Engineer: The target is an archaeal HTH luxR-type domain-containing protein: MALTDRERQILRLHADGLSDYKIARKLKMETPNVTRSRNNALKKLRCAKADLEFANSLTIHGSRKQ

The starting antibody Fv, numbered sequentially along each chain, is: VH: EVQLVESGGGLVQPGGSLKLSCAASGFTFSSSFMHWVRQASGKGLEWVGRIRSKSNNYATAYAASMRGRLTISRDDSKNTAFLQMNSLKSDDTAMYYCVIQFIIDGNQWGQGTLVTVSS VL: DIVMTQSPLSLSVTPGEPASISCRSSQSSLEDDSSQYIEWYLQKPGQSPQPLIYLLDFRDSGVPDRFSGSGSGTDFTLKIIRVEAEDAGTYYCMQSFEEPRTFGQGTRLEIK

The two are predicted to dock like this:
Amino acid sequence: MALTDRERQILRLHADGLSDYKIARKLKMETPNVTRSRNNALKKLRCAKADLEFANSLTIHGSRKQ
Amino acid sequence: EVQLVESGGGLVQPGGSLKLSCAASGFTFSSSFMHWVRQASGKGLEWVGRIRSKSNNYATAYAASMRGRLTISRDDSKNTAFLQMNSLKSDDTAMYYCVIQFIIDGNQWGQGTLVTVSS
Amino acid sequence: DIVMTQSPLSLSVTPGEPASISCRSSQSSLEDDSSQYIEWYLQKPGQSPQPLIYLLDFRDSGVPDRFSGSGSGTDFTLKIIRVEAEDAGTYYCMQSFEEPRTFGQGTRLEIK
Repeated sequence: MALTDRERQILRLHADGLSDYKIARKLKMETPNVTRSRNNALKKLRCAKADLEFANSLTIHGSRKQ
Repeated sequence: EVQLVESGGGLVQPGGSLKLSCAASGFTFSSSFMHWVRQASGKGLEWVGRIRSKSNNYATAYAASMRGRLTISRDDSKNTAFLQMNSLKSDDTAMYYCVIQFIIDGNQWGQGTLVTVSS
Repeated sequence: DIVMTQSPLSLSVTPGEPASISCRSSQSSLEDDSSQYIEWYLQKPGQSPQPLIYLLDFRDSGVPDRFSGSGSGTDFTLKIIRVEAEDAGTYYCMQSFEEPRTFGQGTRLEIK
């Protein structure tokens, strides 16, 4: 799953050092919802990294039209 | 690959000064926060300070024990952070690490550079 | 400053047995989310600390799933379900909610 716009926004603020509480106040959200969204975004990014690492371990062996 | 390499450590007299460097590669240095952490021989870990990115005005913060004696700076064109230490005392003797925090992984640490303050 | 207190300070474990390391913060944050900002590190002799866990319970890349982090409030735990020889070293917890970031005093894990 791709990151949503809200997830990107939260991750930018997280990267800037804001706590989930301060992010929630800035975005007018409840703190638990910020935490959930941040964790969901991190899980998406970790899965994407794992998929890229898997793909990078594969190479195409020969032609497919033999 | 991410690499952090500290340098500039060595032997210095009490009251002296030393400037440490942290050379970074393998990531977008200019958007990162850089931290310094130290460890005296056989002791625990102590956060020393940090410098934020350009978009966060290069804001710095320092541990109270080091305040007034340190300046953390960076040169984004050289992918390098610096720790200027002045008025060094014998209890500043430690291994000094630069540390970066990524979004999807934990902190990455350099190998450290040893500072020895001895008469 | 938030003081992080680890227990035990030393632990000797037979290979294949579980290990548990406790970390307690001197106060909870004024914010509900402060317990999220707990990290764990392993420092092997002669090496820099290596990350194990960040954001309370996320394993760093390459960390085996036998390691897990948990906790709430002021009480946090690192668990190793089956200790291996390579797990020997000193474990540190750290809080990154407030500056200065502060570390526990360390727990030495030895393998029998």

Analyst: All structures and binding effects here are predictions, not measurements, and may be mistaken.

Engineer: The first trial is light F58->R, in CDR-L2. How does it fare?

Analyst: It is far inferior by the score. The phenylalanine rests against target N39, L42 and R46, and with arginine no reliable complex emerges. Trading a flat ring for a positive charge beside target R46 may spoil packing and add repulsion.

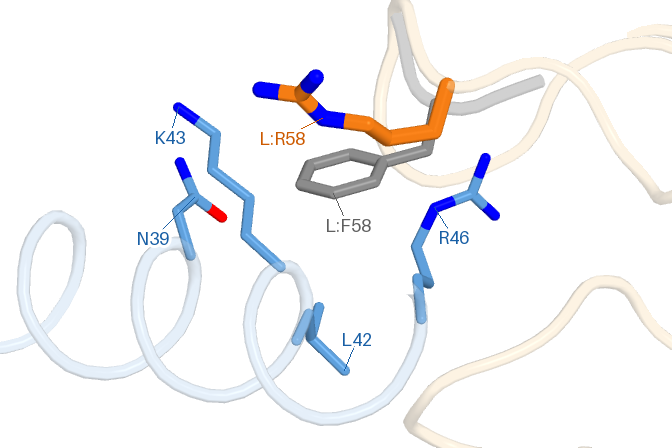
Light F58->R overlaid on the earlier pose, with the old side chain gray, the new orange, and target N39, L42, K43 and R46 blue. In every panel, a dashed line is a polar contact in that particular model; a bond that most other predictions lack is treated as absent in the text.

Engineer: What about light D32->P, in CDR-L1?

Analyst: By the score it is superior, and it becomes the baseline. The aspartate has no lasting target contact, whereas proline lies against target Y21. Proline rings often pack well on aromatics, which plausibly explains the gain.

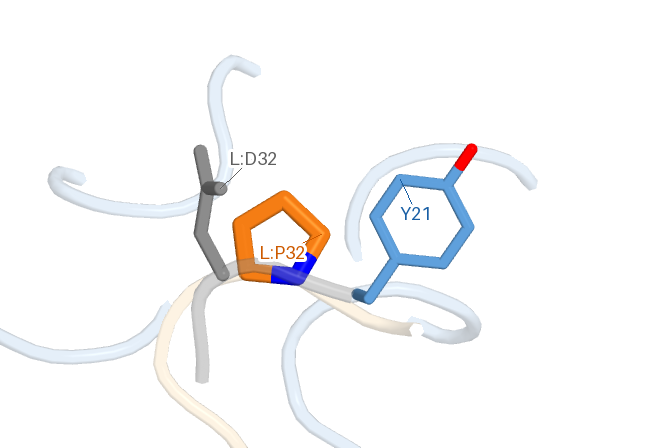
Light D32->P beside target Y21.

Engineer: And heavy I103->W, in CDR-H3?

Analyst: That is far inferior to the baseline. Isoleucine fits against L11, H14 and A15 on a target helix, while tryptophan holds no consistent contact. It is probably too bulky here.

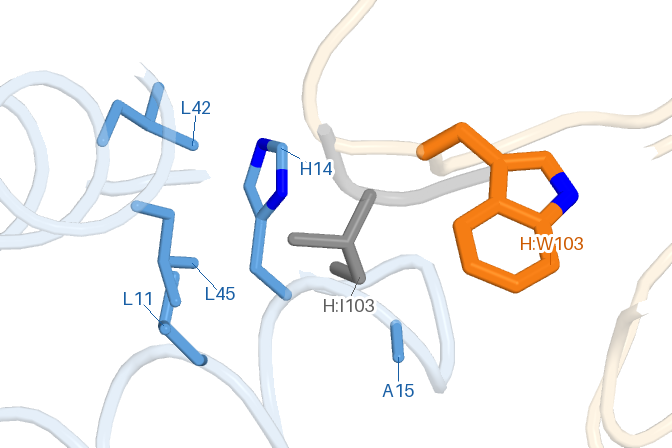
Heavy I103->W with target L11, H14 and A15.

Engineer: Suppose light E31->I, F58->H and R59->D come together?

Analyst: The variant is far inferior by the score and cannot be placed with confidence. In the baseline, light E31 hydrogen-bonds to target S19, touches Y21 and forms a salt bridge with K22. Isoleucine cannot supply those polar interactions, though the other substitutions may share the blame.

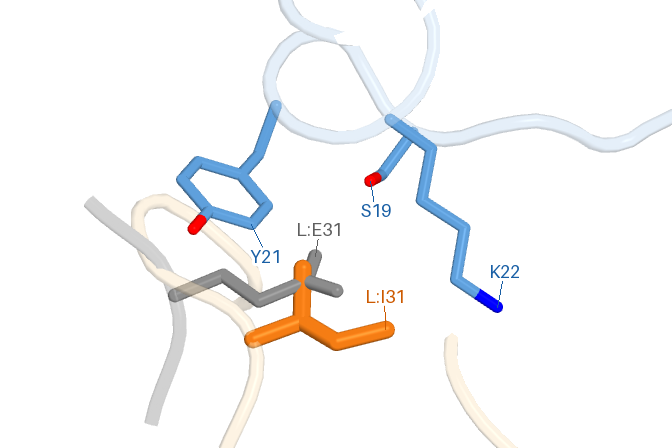
Light E31->I with target S19, Y21 and K22.

Engineer: How does heavy I103->W do alongside heavy D105->I?

Analyst: It is far inferior, with no dependable binding arrangement. Isoleucine removes the charge that pairs heavy D105 with target K49. Since the tryptophan already does badly alone, the cost of that salt bridge remains unclear.

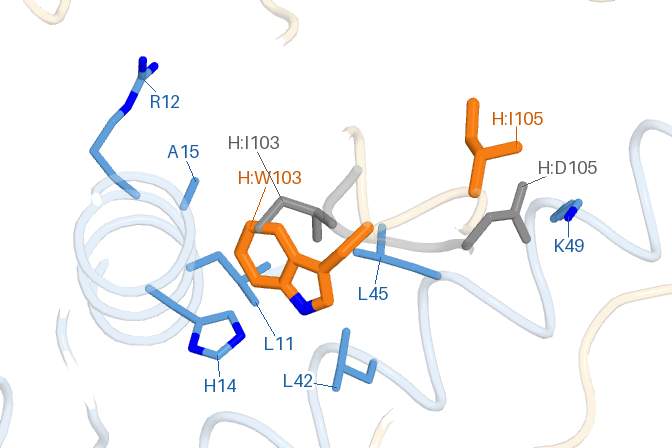
Heavy I103->W and D105->I near target H14, A15, L45 and K49.

Engineer: What happens with heavy N56->D, light L55->T and light F58->L?

Analyst: By the score this is far inferior, and its placement is uncertain. Light L55 ordinarily sits against target H14 and R38, and both light substitutions shrink packing side chains. Heavy N56 only grazes target D16, but an aspartate might repel it. These effects cannot be separated.

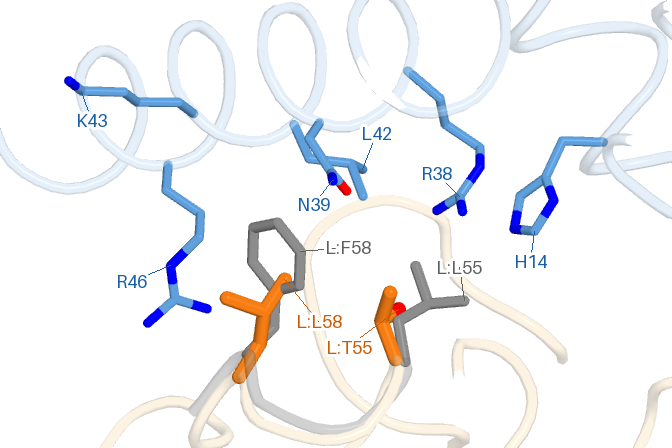
Light F58->L and L55->T with target H14, R38, N39 and L42.

Engineer: Take heavy N56->R, heavy I103->F and light F58->L.

Analyst: That combination is inferior. Heavy R56 gains a salt bridge to target D16 and a hydrogen bond to the A15 backbone, and heavy F103 keeps the isoleucine's partners. However, light L58 reaches only target N39 and L42, giving up the baseline's K43 and R46.

Elsewhere, light E31 and Q36 gain packing, while heavy F33 leaves target D16 and light Y37 loses its bond to the target D20 backbone. The losses apparently outweigh the gains.

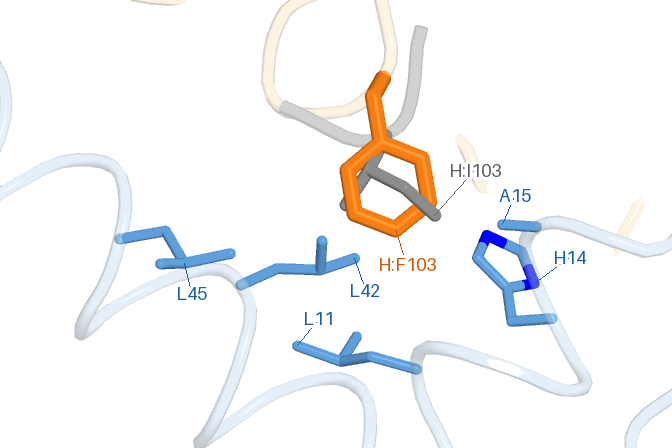
Heavy I103->F with target L11, H14 and A15.

Engineer: What of heavy R52->T with light L55->N and F58->Q?

Analyst: It comes out far inferior, and no trustworthy complex is predicted. Heavy R52 merely brushes target D16, so the likelier cause is turning the hydrophobic light residues into polar amides, although neither is isolated here.

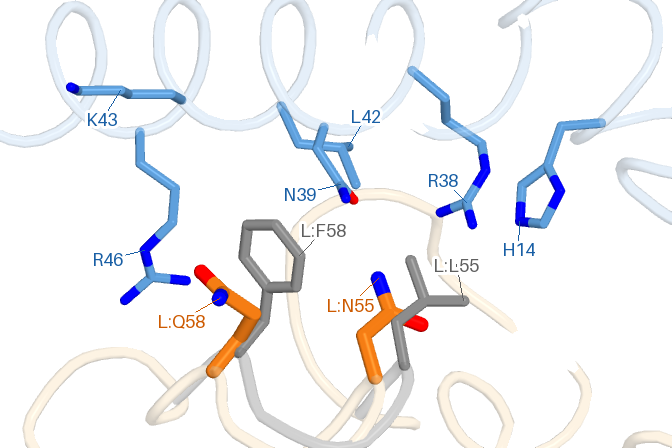
Light F58->Q and L55->N with target H14, R38, L42 and R46.

Engineer: And light R59->N alone?

Analyst: The score is about level, so the baseline stays. Either residue hydrogen-bonds to target R46 through its own backbone, which may explain the tolerance. Removing the positive charge near that target arginine brings no evident benefit.

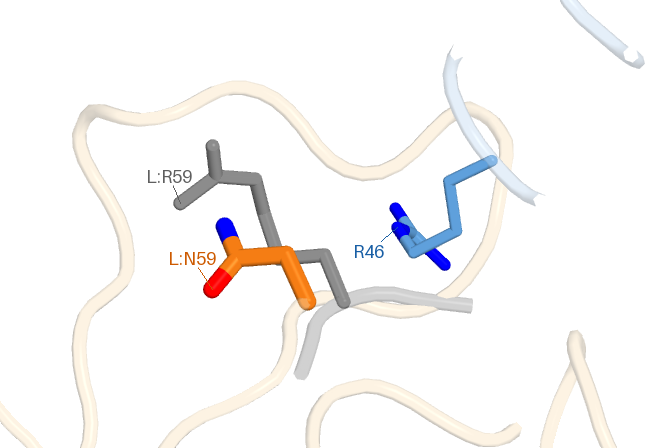
Light R59->N beside target R46.

Engineer: How about heavy I103->T, light Y37->A and light F58->E?

Analyst: This trial is far inferior by the score, with no convincing fit to the target. Light Y37 normally leans on target S19 and hydrogen-bonds to D20, and alanine lacks both its ring and its hydroxyl. The other substitutions make hydrophobic contact residues polar or charged, so any could contribute.

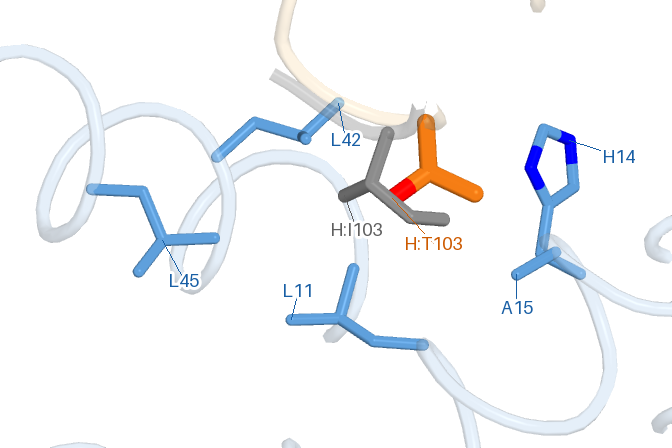
Heavy I103->T with target L11, H14 and A15.

Engineer: Consider heavy D105->G with light Y37->R and L55->G.

Analyst: The result is far inferior, and its position on the target is unresolved. The glycines delete side chains that meet target K49, H14 and R38, while arginine replaces the tyrosine at target S19 and D20. The damage may be cumulative.

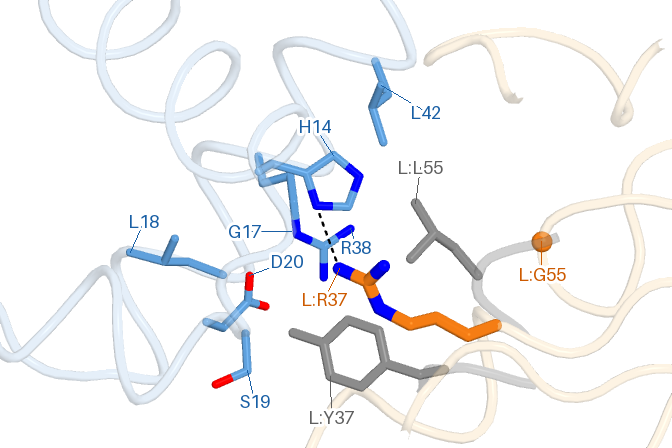
Light Y37->R and L55->G with target H14, S19, D20 and R38.

Engineer: What does heavy R52->K do, in CDR-H2?

Analyst: It leaves the score essentially unchanged and is not adopted. Both side chains are positive, and both only skim target D16.

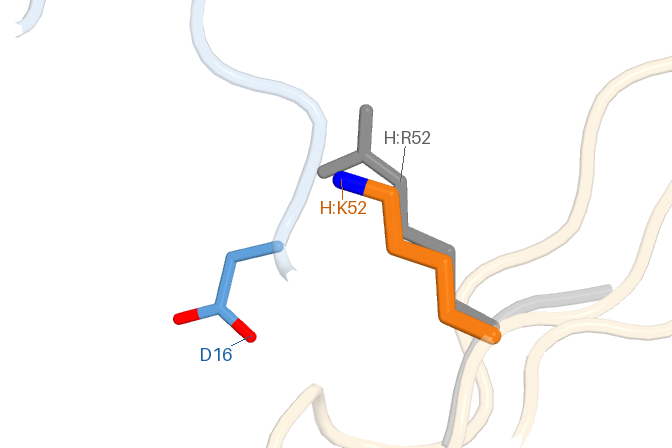
Heavy R52->K near target D16.

Engineer: And light Q36->Y, in CDR-L1?

Analyst: It roughly ties with the baseline, which stands. Neither glutamine nor tyrosine engages the target consistently here, so the added ring seems to find no use.

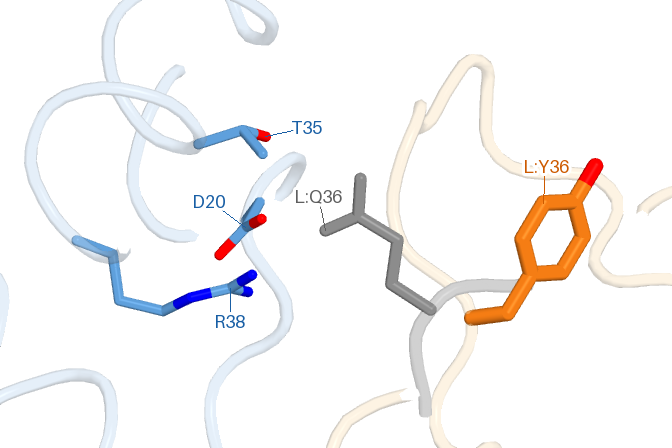
Light Q36->Y with target D20, T35 and R38.

Engineer: What comes of heavy S55->R, heavy F102->R and light L30->P?

Analyst: Together they are superior by the score, and all enter the baseline. Heavy S55 has no stable partner, but arginine there packs against target D16 and forms a salt bridge with it, despite the nearby positive target R12. The other positions make no persistent contact before or after, and heavy I103 loses touch with target H14. The salt bridge is a plausible explanation, but indirect effects on loop shape cannot be excluded.

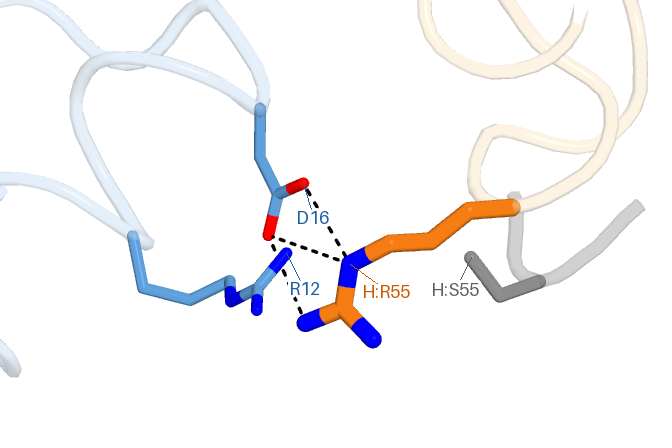
Heavy S55->R with target R12 and D16.

Engineer: How about heavy R52->K paired with light F58->W?

Analyst: The pair is superior by the score and is carried forward. Tryptophan keeps the ring's packing against target N39, L42 and K43 and adds a hydrogen bond to N39, while light Y37 loses a hydrogen bond to target D20. Heavy K52, like the arginine, hardly reaches target D16. Because the lysine alone changes little on the earlier baseline, tryptophan is the likelier source of the gain.

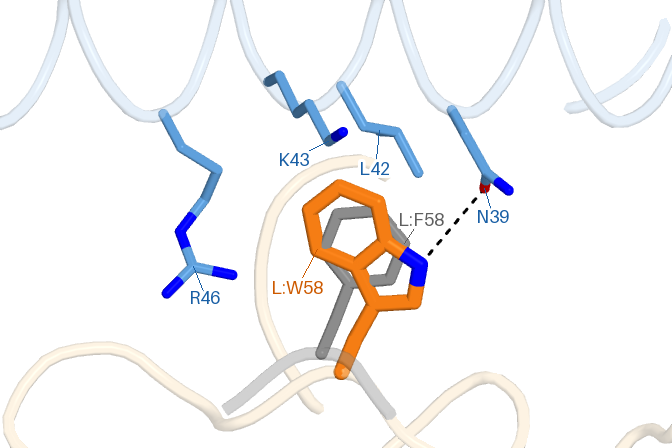
Light F58->W with target N39, L42, K43 and R46.

Engineer: Which design is best overall?

Analyst: That one, which is far superior to the start by the score and has a confidently predicted interface. It carries heavy R52->K, S55->R and F102->R, with light L30->P, D32->P and F58->W: VH: EVQLVESGGGLVQPGGSLKLSCAASGFTFSSSFMHWVRQASGKGLEWVGRIKSKRNNYATAYAASMRGRLTISRDDSKNTAFLQMNSLKSDDTAMYYCVIQRIIDGNQWGQGTLVTVSS VL: DIVMTQSPLSLSVTPGEPASISCRSSQSSPEPDSSQYIEWYLQKPGQSPQPLIYLLDWRDSGVPDRFSGSGSGTDFTLKIIRVEAEDAGTYYCMQSFEEPRTFGQGTRLEIK

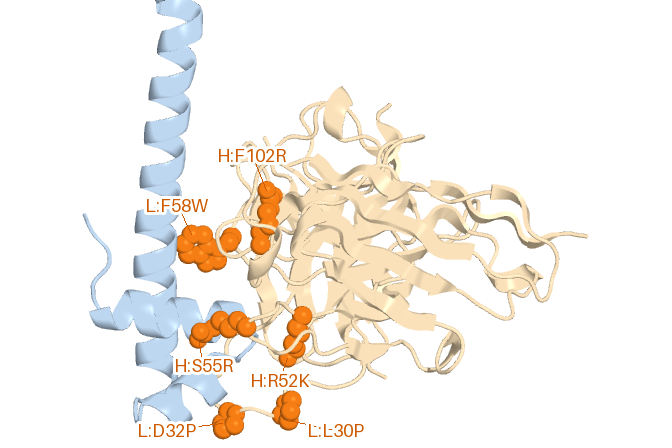
The final complex, with the target pale blue, the binder pale orange and side chains that differ from the start as orange spheres.

Engineer: So what does this target want from a binder?

Analyst: The predictions favor a large aromatic, preferably tryptophan, at light 58 against target N39, L42 and K43, and proline at light 32 against target Y21. The best design keeps aliphatic packing from heavy I103, heavy I104 and light L55, plus hydrogen bonds from light Y37 and Y54. Its charges are complementary: light E31 meets target K22, heavy D105 meets target K49, and heavy R55 meets target D16, though none is tested alone.

Light 59 and the peripheral heavy 52 and light 36 appear to allow some variation. The predictions disfavor tryptophan at heavy 103, arginine at light 58, and combinations that shrink the CDR-L2 packing residues or make them polar.